User: The target is the alpha-D-glucose-1-phosphate phosphatase YihX from Actinomycetes: MTNWIVFDYGEVLSLRTAAVPKLAAAMGVSPETFEPVYWSVRDPYDRGCPDLEYWTSIGDQVGAKVDDALSAELTALDVAGWGQLAPGSLDLLQSLSDAGASLALLSNAPSAFGVWVREQEWAKLFKHTLFSGDVKVAKPDAEIFQLLLDKLGAAPEECLFFDDRQVNIDGARAVGIRAHLWDGAEAARAALA

The starting minibinder has 63 residues: MLRFKEGGPEAERSFERQLRKALRFFLLQVEEYEGTPEAEFLIDWYYKRFVRDAEELIDRFFV

The two are predicted to dock like this:
């Protein structure tokens, strides 16, 4: 019996980030130069490295100096860029909540993003949120799934986890959590029926 | 002529949803930047991004 429905955020409930051109402009480089580096060093940031360290690592690779002021600007732009919910996300969450489902969020994201999420009205639909940057471990590692289960007070088989990345689905299944690859709200509704 | 590798109707729906998601993202950026001084550059950048996303989806789902 499914007592918990756990959602990934990025490109599941949200659209893809819209921040890349703005971040590149703030660093004085082209989006084409900026974007590969943004992703290539993201994992330490998702695992809790400080904002300044992340942006400095990018700056070093693209030839831009990053001070505290620029780091704060880049962090704000990055958080804002991930803030667009995909069409249908809110309706799905609301309908599940209205039907009595217990909702949780499990996201690989830096702590700054988690702060922003916890301030959003839609985040109130989640009984628990867990961000990799806050706990310094990330999907697909077994440890973050165990932290999730502890936070929920749930057995693995009581959870259904949606994520758009197969590696995270495999990680959840390795600890006994039921998981379904995300393919839109309609497919998610079918999987819950 | 393109053919799906395998997966039947579910694979077709998955391909369509992911392609539509990529297109929707692009169109939202057009709405945001249209009429701004940066529009020509930024809209072109997001268009090229959409094309790459579509090509990757085609490679994943079709022979």
């Amino acid at each position: 019996m499914t007592n918990w429905i756990v959602f990934d955020y990025g490109e599941v409930l949200s659209l893809r980030t819209a921040a890349v051109p703005k971040l590149a402009a703030a660093m004085g480089v082209s989006p084409e130069t900026f974007e590969p580096v943004y992703w290539s060093v993201r994992d330490p940031y998702d695992r809790g490295c400080p904002d300044l360290e992340y942006w400095t690592s990018i700056g070093d690779q693209v030839g831009a100096k990053v001070d505290d002021a620029l780091s704060a600007e880049l962090t704000a732009l990055d958080v804002a860029g991930w803030g667009q919910l995909a069409p249908g996300s809110l309706d799905l969450l609301q309908s599940l909540s209205d039907a009595g489902a217990s909702l949780a969020l499990l996201s690989n994201a830096p702590s700054a993003f988690g702060v922003w999420v916890r301030e959003q009205e839609w985040a109130k639909l989640f009984k628990h949120t867990l961000f990799s940057g806050d706990v310094k471990v990330a999907k697909p590692d077994a440890e973050i799934f165990q932290l999730l289960l502890d936070k929920l007070g749930a057995a693995p088989e009581e959870c259904l986890f949606f994520d758009d990345r197969q590696v995270n689905i495999d990680g959840a299944r390795a600890v006994g959590i039921r998981a379904h690859l995300w393919d839109g709200a309609e497919a998610a509704r079918a999987a819950l029926a | 002529m393109l053919r799906f590798k395998e997966g039947g109707p579910e694979a077709e729906r998955s391909f369509e949803r992911q392609l539509r998601k990529a297109l929707r993202f692009f169109l939202l950026q057009v709405e945001e930047y249209e009429g701004t001084p940066e529009a020509e550059f930024l809209i072109d950048w997001y268009y090229k991004r959409f094309v790459r996303d579509a090509e990757e989806l085609i490679d994943r789902f079709f022979v």

Where is the site?

Reply: It spans the target's helical residues V20, P21, K22, P31, E32, E35 and A187, and its loop residues E11, L15 through A18, S30 and D183. The structures and binding effects, however plausible, are all computed rather than measured.

User: I'm curious whether the binder swap L42V leaves the target bound more firmly than the starting design does.

Reply: Yes, far more firmly, by prediction. With L42 on its second helix, the binder has no reliable placement, whereas V42 rests against target P21. The shorter side chain may let that helix settle against the proline ring. This candidate becomes the current lead.

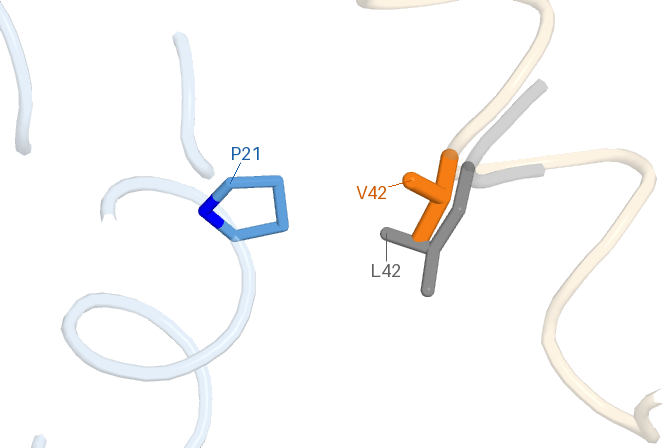
L42V beside target P21, with the old side chain gray, the new one orange and target residues blue. Here and below, any dashes link polar atoms that lie close in one sampled model; the description keeps to bonds found in a majority of the models.

User: Would the Y46F variant outcompete the current lead for the target?

Reply: No, it is predicted to lose badly. On the binder's second helix, Y46 lies against target P21 and hydrogen-bonds to the backbone of target A18. Phenylalanine keeps the ring but yields no dependable pose, suggesting that the hydroxyl helps position the binder.

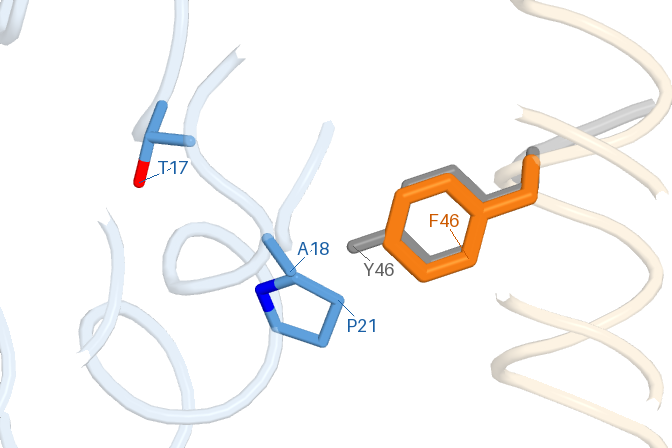
Y46F with target T17, A18 and P21.

User: Any binding penalty or bonus from Y33F?

Reply: A large predicted penalty. Y33, on the binder's first helix, only grazes target A18, P21 and K22, yet with phenylalanine the placement becomes uncertain. The hydroxyl seems to matter, though these light contacts don't explain why.

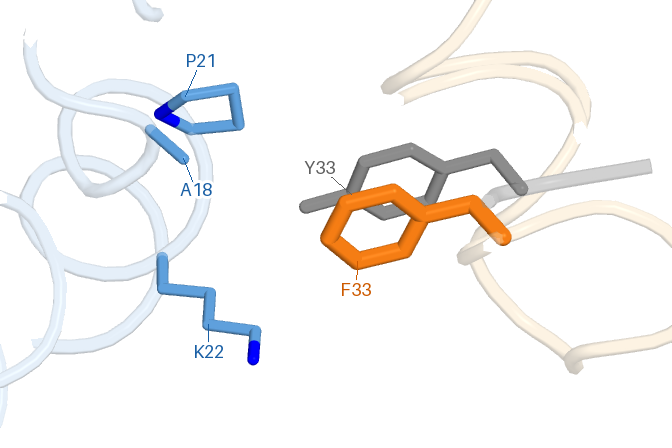
Y33F with target A18, P21 and K22.

User: Is the F41E variant predicted to bind the target more strongly?

Reply: Yes, it appears to. F41 on the binder's second helix leans on target P31, while glutamate just brushes target S30 and P31. A polar side chain may suit this interface edge better than an oily ring, although the contacts alone don't account for the gain. The current lead is now L42V+F41E.

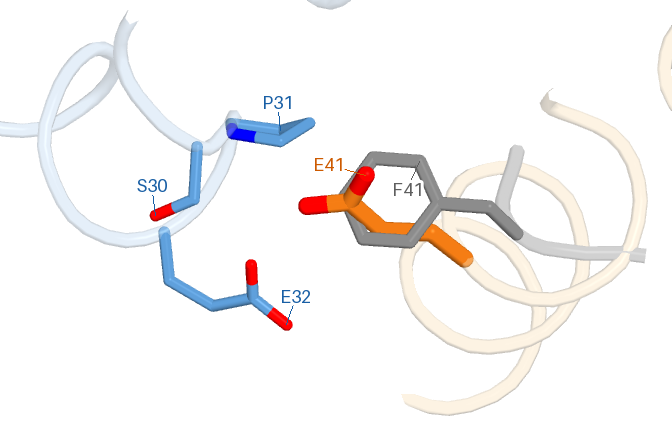
F41E with target S30, P31 and E32.

User: Following E41Q, how does the binder compare with the current lead?

Reply: It is expected to bind comparably. Glutamine skims target S30 and P31 just as glutamate does, so the negative charge seems unnecessary here. The current lead keeps E41.

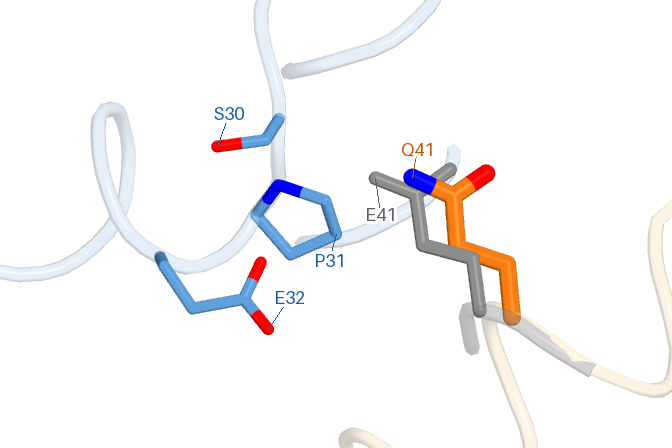
E41Q with target S30, P31 and E32.

User: Does R49N leave the target bound more firmly than the current lead does?

Reply: Yes, the modelled binding is firmer. On the binder's second helix, R49 lies against target E35 and forms a salt bridge with it, but also sits near the positive target R16. Neutral asparagine hardly reaches E35, and relief from repulsion may outweigh the lost bridge. Elsewhere, binder Y33 settles onto target P21, and binder E10 comes near the similarly charged target D183. R49N joins the current lead.

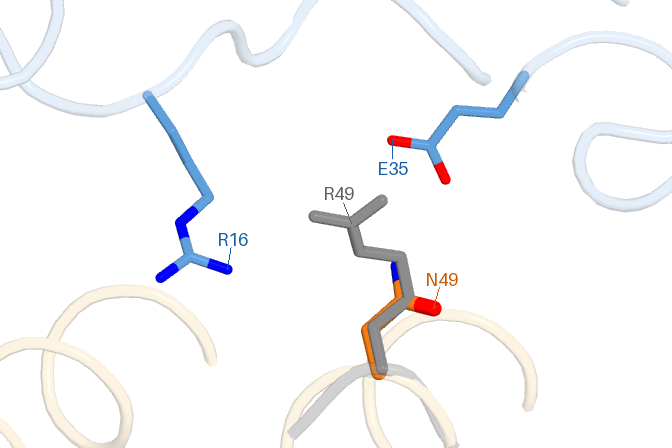
R49N with target R16 and E35.

User: Would the V42W variant outcompete the current lead?

Reply: No, it would be expected to lose. Tryptophan keeps valine's contact with target P21 and adds target K22 and A25. Binder F25 gains packing against target A18, and binder Y46 a hydrogen bond to that residue's backbone. However, binder Y33 trades target P21 for K22, so the bulky ring may disturb packing that matters more than the additions.

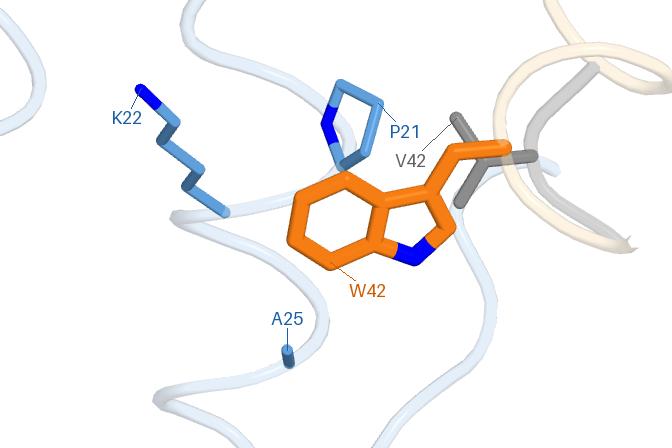
V42W with target P21, K22 and A25.

User: Any binding penalty or bonus from Y46D?

Reply: A heavy penalty is predicted. Binder Y46 rests on target P21, while aspartate finds no lasting partner, probably because a short, charged side chain cannot cover a nonpolar ring. New contacts from binder K21 to target E11, and from binder F25 to target T17 and A18, don't compensate.

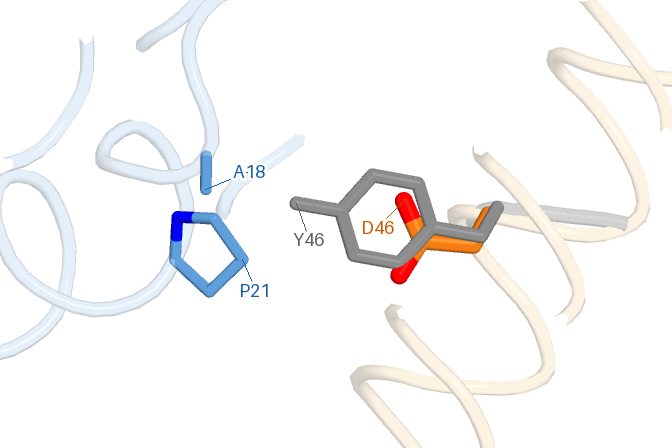
Y46D with target A18 and P21.

User: Is the E10H variant predicted to bind more strongly?

Reply: No, it appears comparable. E10, on the binder's first helix, places a negative charge near target D183. Histidine removes that pairing and makes no persistent contact, while binder R17 gains packing against D183. The repulsion apparently costs little, and E10 stays.

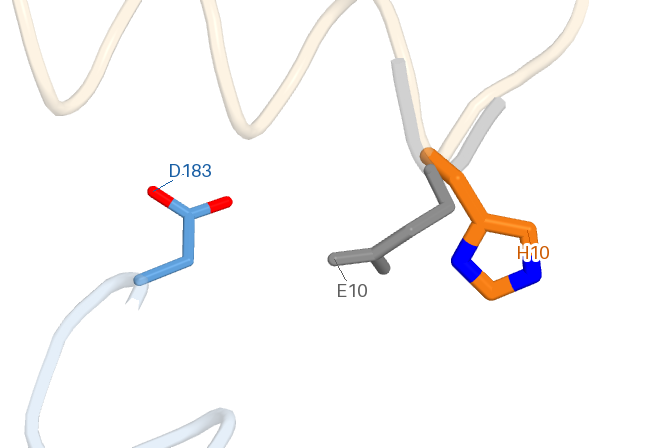
E10H with target D183.

User: Following V42T, how does the binder compare with the current lead?

Reply: It is predicted to bind worse. Threonine has valine's shape and still meets target P21, but replaces a methyl with a hydroxyl, probably a poorer match for proline. Binder Y33 also loses its packing against P21, as it does with V42W.

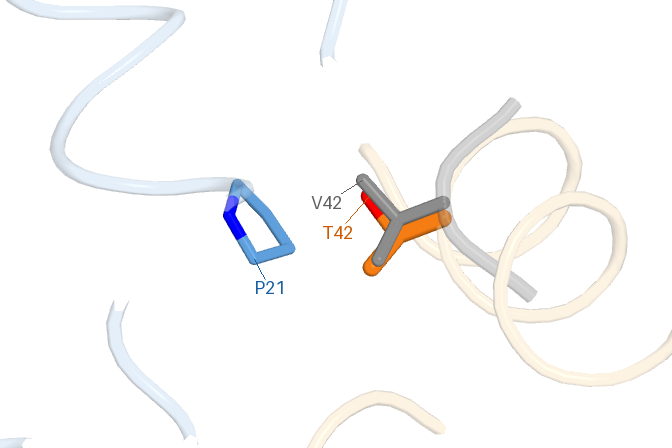
V42T with target P21.

User: I'm curious whether Y33V leaves the target held more firmly.

Reply: No, far less firmly in the prediction. Binder Y33 sits against target P21 in the current lead, whereas valine keeps no stable contact, presumably for lack of reach. Binder Y46 gains a hydrogen bond to the target's A18 backbone and binder K48 a salt bridge with target E32, but these don't rescue the candidate.

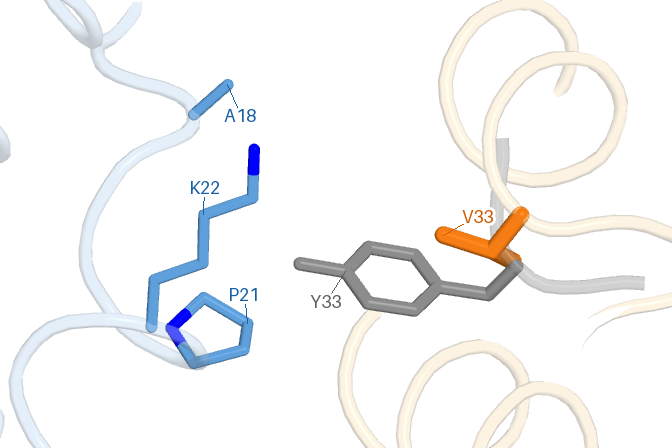
Y33V with target A18, P21 and K22.

User: Would the Y33W variant outcompete the current lead?

Reply: No, it is expected to lose by a wide margin. Tyrosine's contact with target P21 gives way to an uncertain pose. Since phenylalanine and valine also fare badly, this position seems to need tyrosine's particular combination of ring size and hydroxyl.

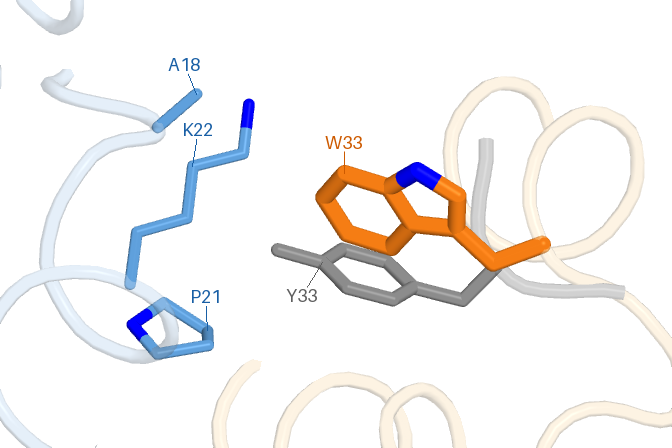
Y33W laid onto the earlier design's pose, with target A18, P21 and K22.

User: Any binding penalty or bonus from F25D?

Reply: A steep computed penalty. F25, on the binder's first helix, covers target L15 and R16, and with aspartate no convincing pose emerges. Although arginine is positive, this patch seems to favor a broad nonpolar face, which can lie against both leucine and arginine's carbon chain.

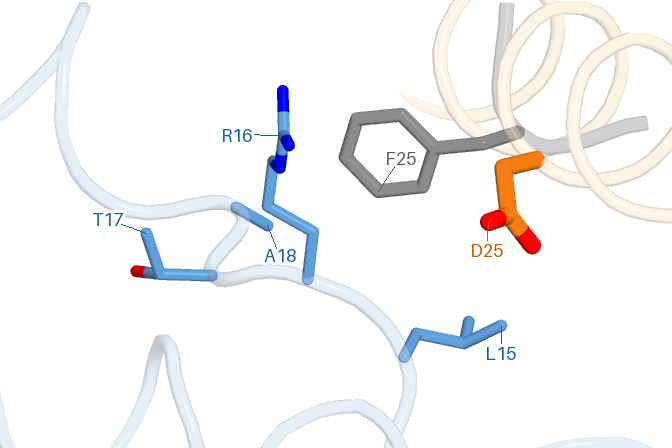
F25D with target L15, R16, T17 and A18.

User: Is the R17Y variant predicted to bind more strongly?

Reply: No, it looks about equal. On the binder's first helix, R17 forms a salt bridge with target D183 and hydrogen-bonds to its backbone. Tyrosine instead hydrogen-bonds to target W182 and lies along D183 and G184. Binder Q18 gains a hydrogen bond to D183, binder E10 is no longer close to it, and binder F25 adds target T17 and A18, but binder K21 loses its bond to the target's E11 backbone. These exchanges appear to cancel, and R17 stays.

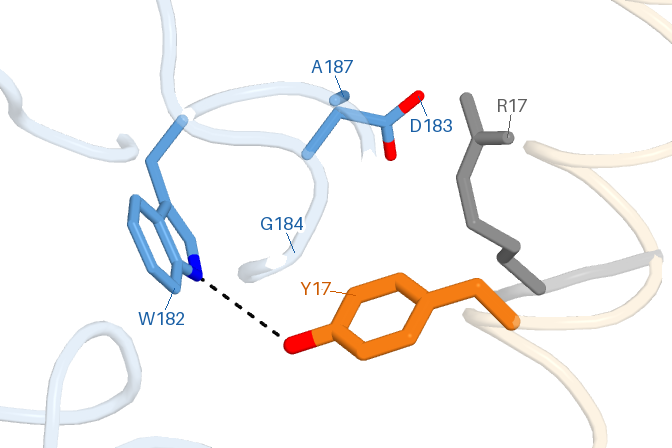
R17Y with target W182, D183, G184 and A187.

User: Following F25L, how does the binder compare with the current lead?

Reply: Its predicted binding is far worse. Leucine touches target E11 and L15 instead of L15 and R16, and the binder shifts position. Binder K21 and R24 gain salt bridges with target D164 and D183 respectively, while binder S14 and R17 lose their hydrogen bonds to D183. Being nonpolar seems insufficient here, and the flat ring may keep the helix aligned.

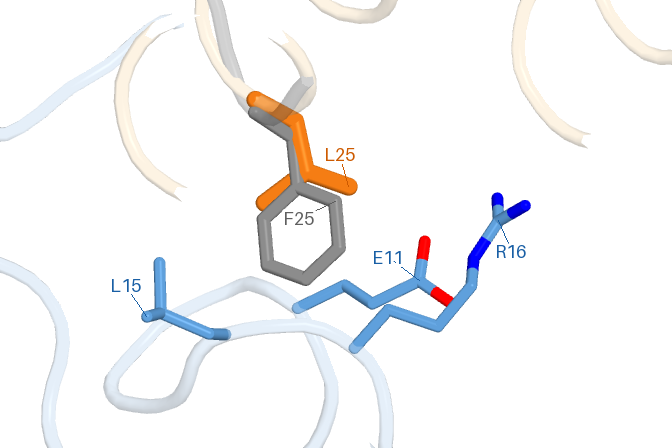
F25L with the old binder laid onto the new pose, beside target E11, L15 and R16.

User: Does E32W leave the target bound more firmly than the current lead does?

Reply: No, the modelled hold is much weaker. The binder's E32, on its first helix, forms a salt bridge with target K22, and tryptophan leaves the pose unresolved. The lost charge, the added bulk or both could be responsible.

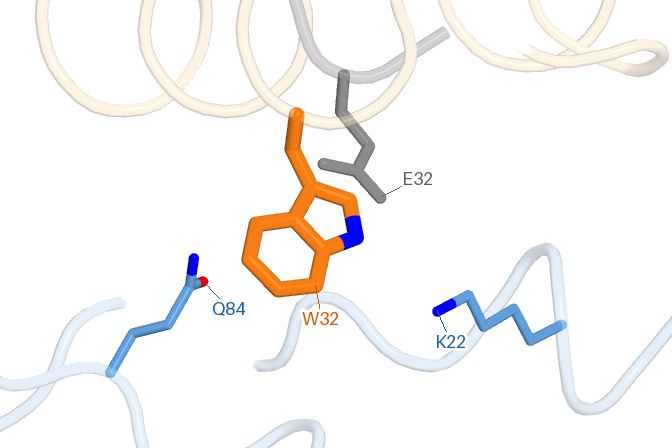
Binder E32W with target K22 and Q84.

User: Which candidate is best overall?

Reply: L42V+F41E+R49N has a confidently modelled interface and is predicted to bind far better than the start. Its sequence is: MLRFKEGGPEAERSFERQLRKALRFFLLQVEEYEGTPEAEEVIDWYYKNFVRDAEELIDRFFV

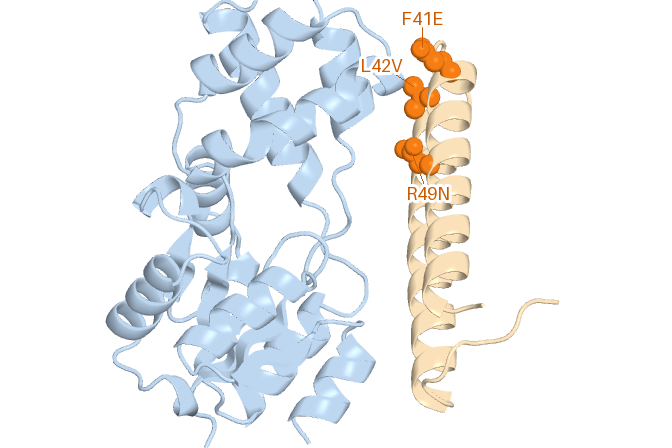
The whole final complex, with the target pale blue, the binder pale orange and side chains that differ from the start as orange spheres.

User: What does this target want from a binder?

Reply: The predictions favor surrounding target P21 with a compact, nonpolar valine at binder position 42 and tyrosines at 33 and 46. They also favor phenylalanine at 25 against target L15 and R16, and glutamate at 32 opposite target K22.

Binder W45 spans target V20, P21, P31, E32 and E35, binder D53 pairs with target R16, and binder S14 and K21 hydrogen-bond to target D183 and the E11 backbone respectively, though no swap tests these positions.

Elsewhere on the binder, the predictions favor polar glutamate or glutamine at 41 and asparagine over arginine at 49, while tolerating histidine at 10 and tyrosine at 17. They argue against extra bulk or polarity at 42, removing either tyrosine's hydroxyl, or replacing the rings at 25, 33 and 46, even when new contacts appear elsewhere.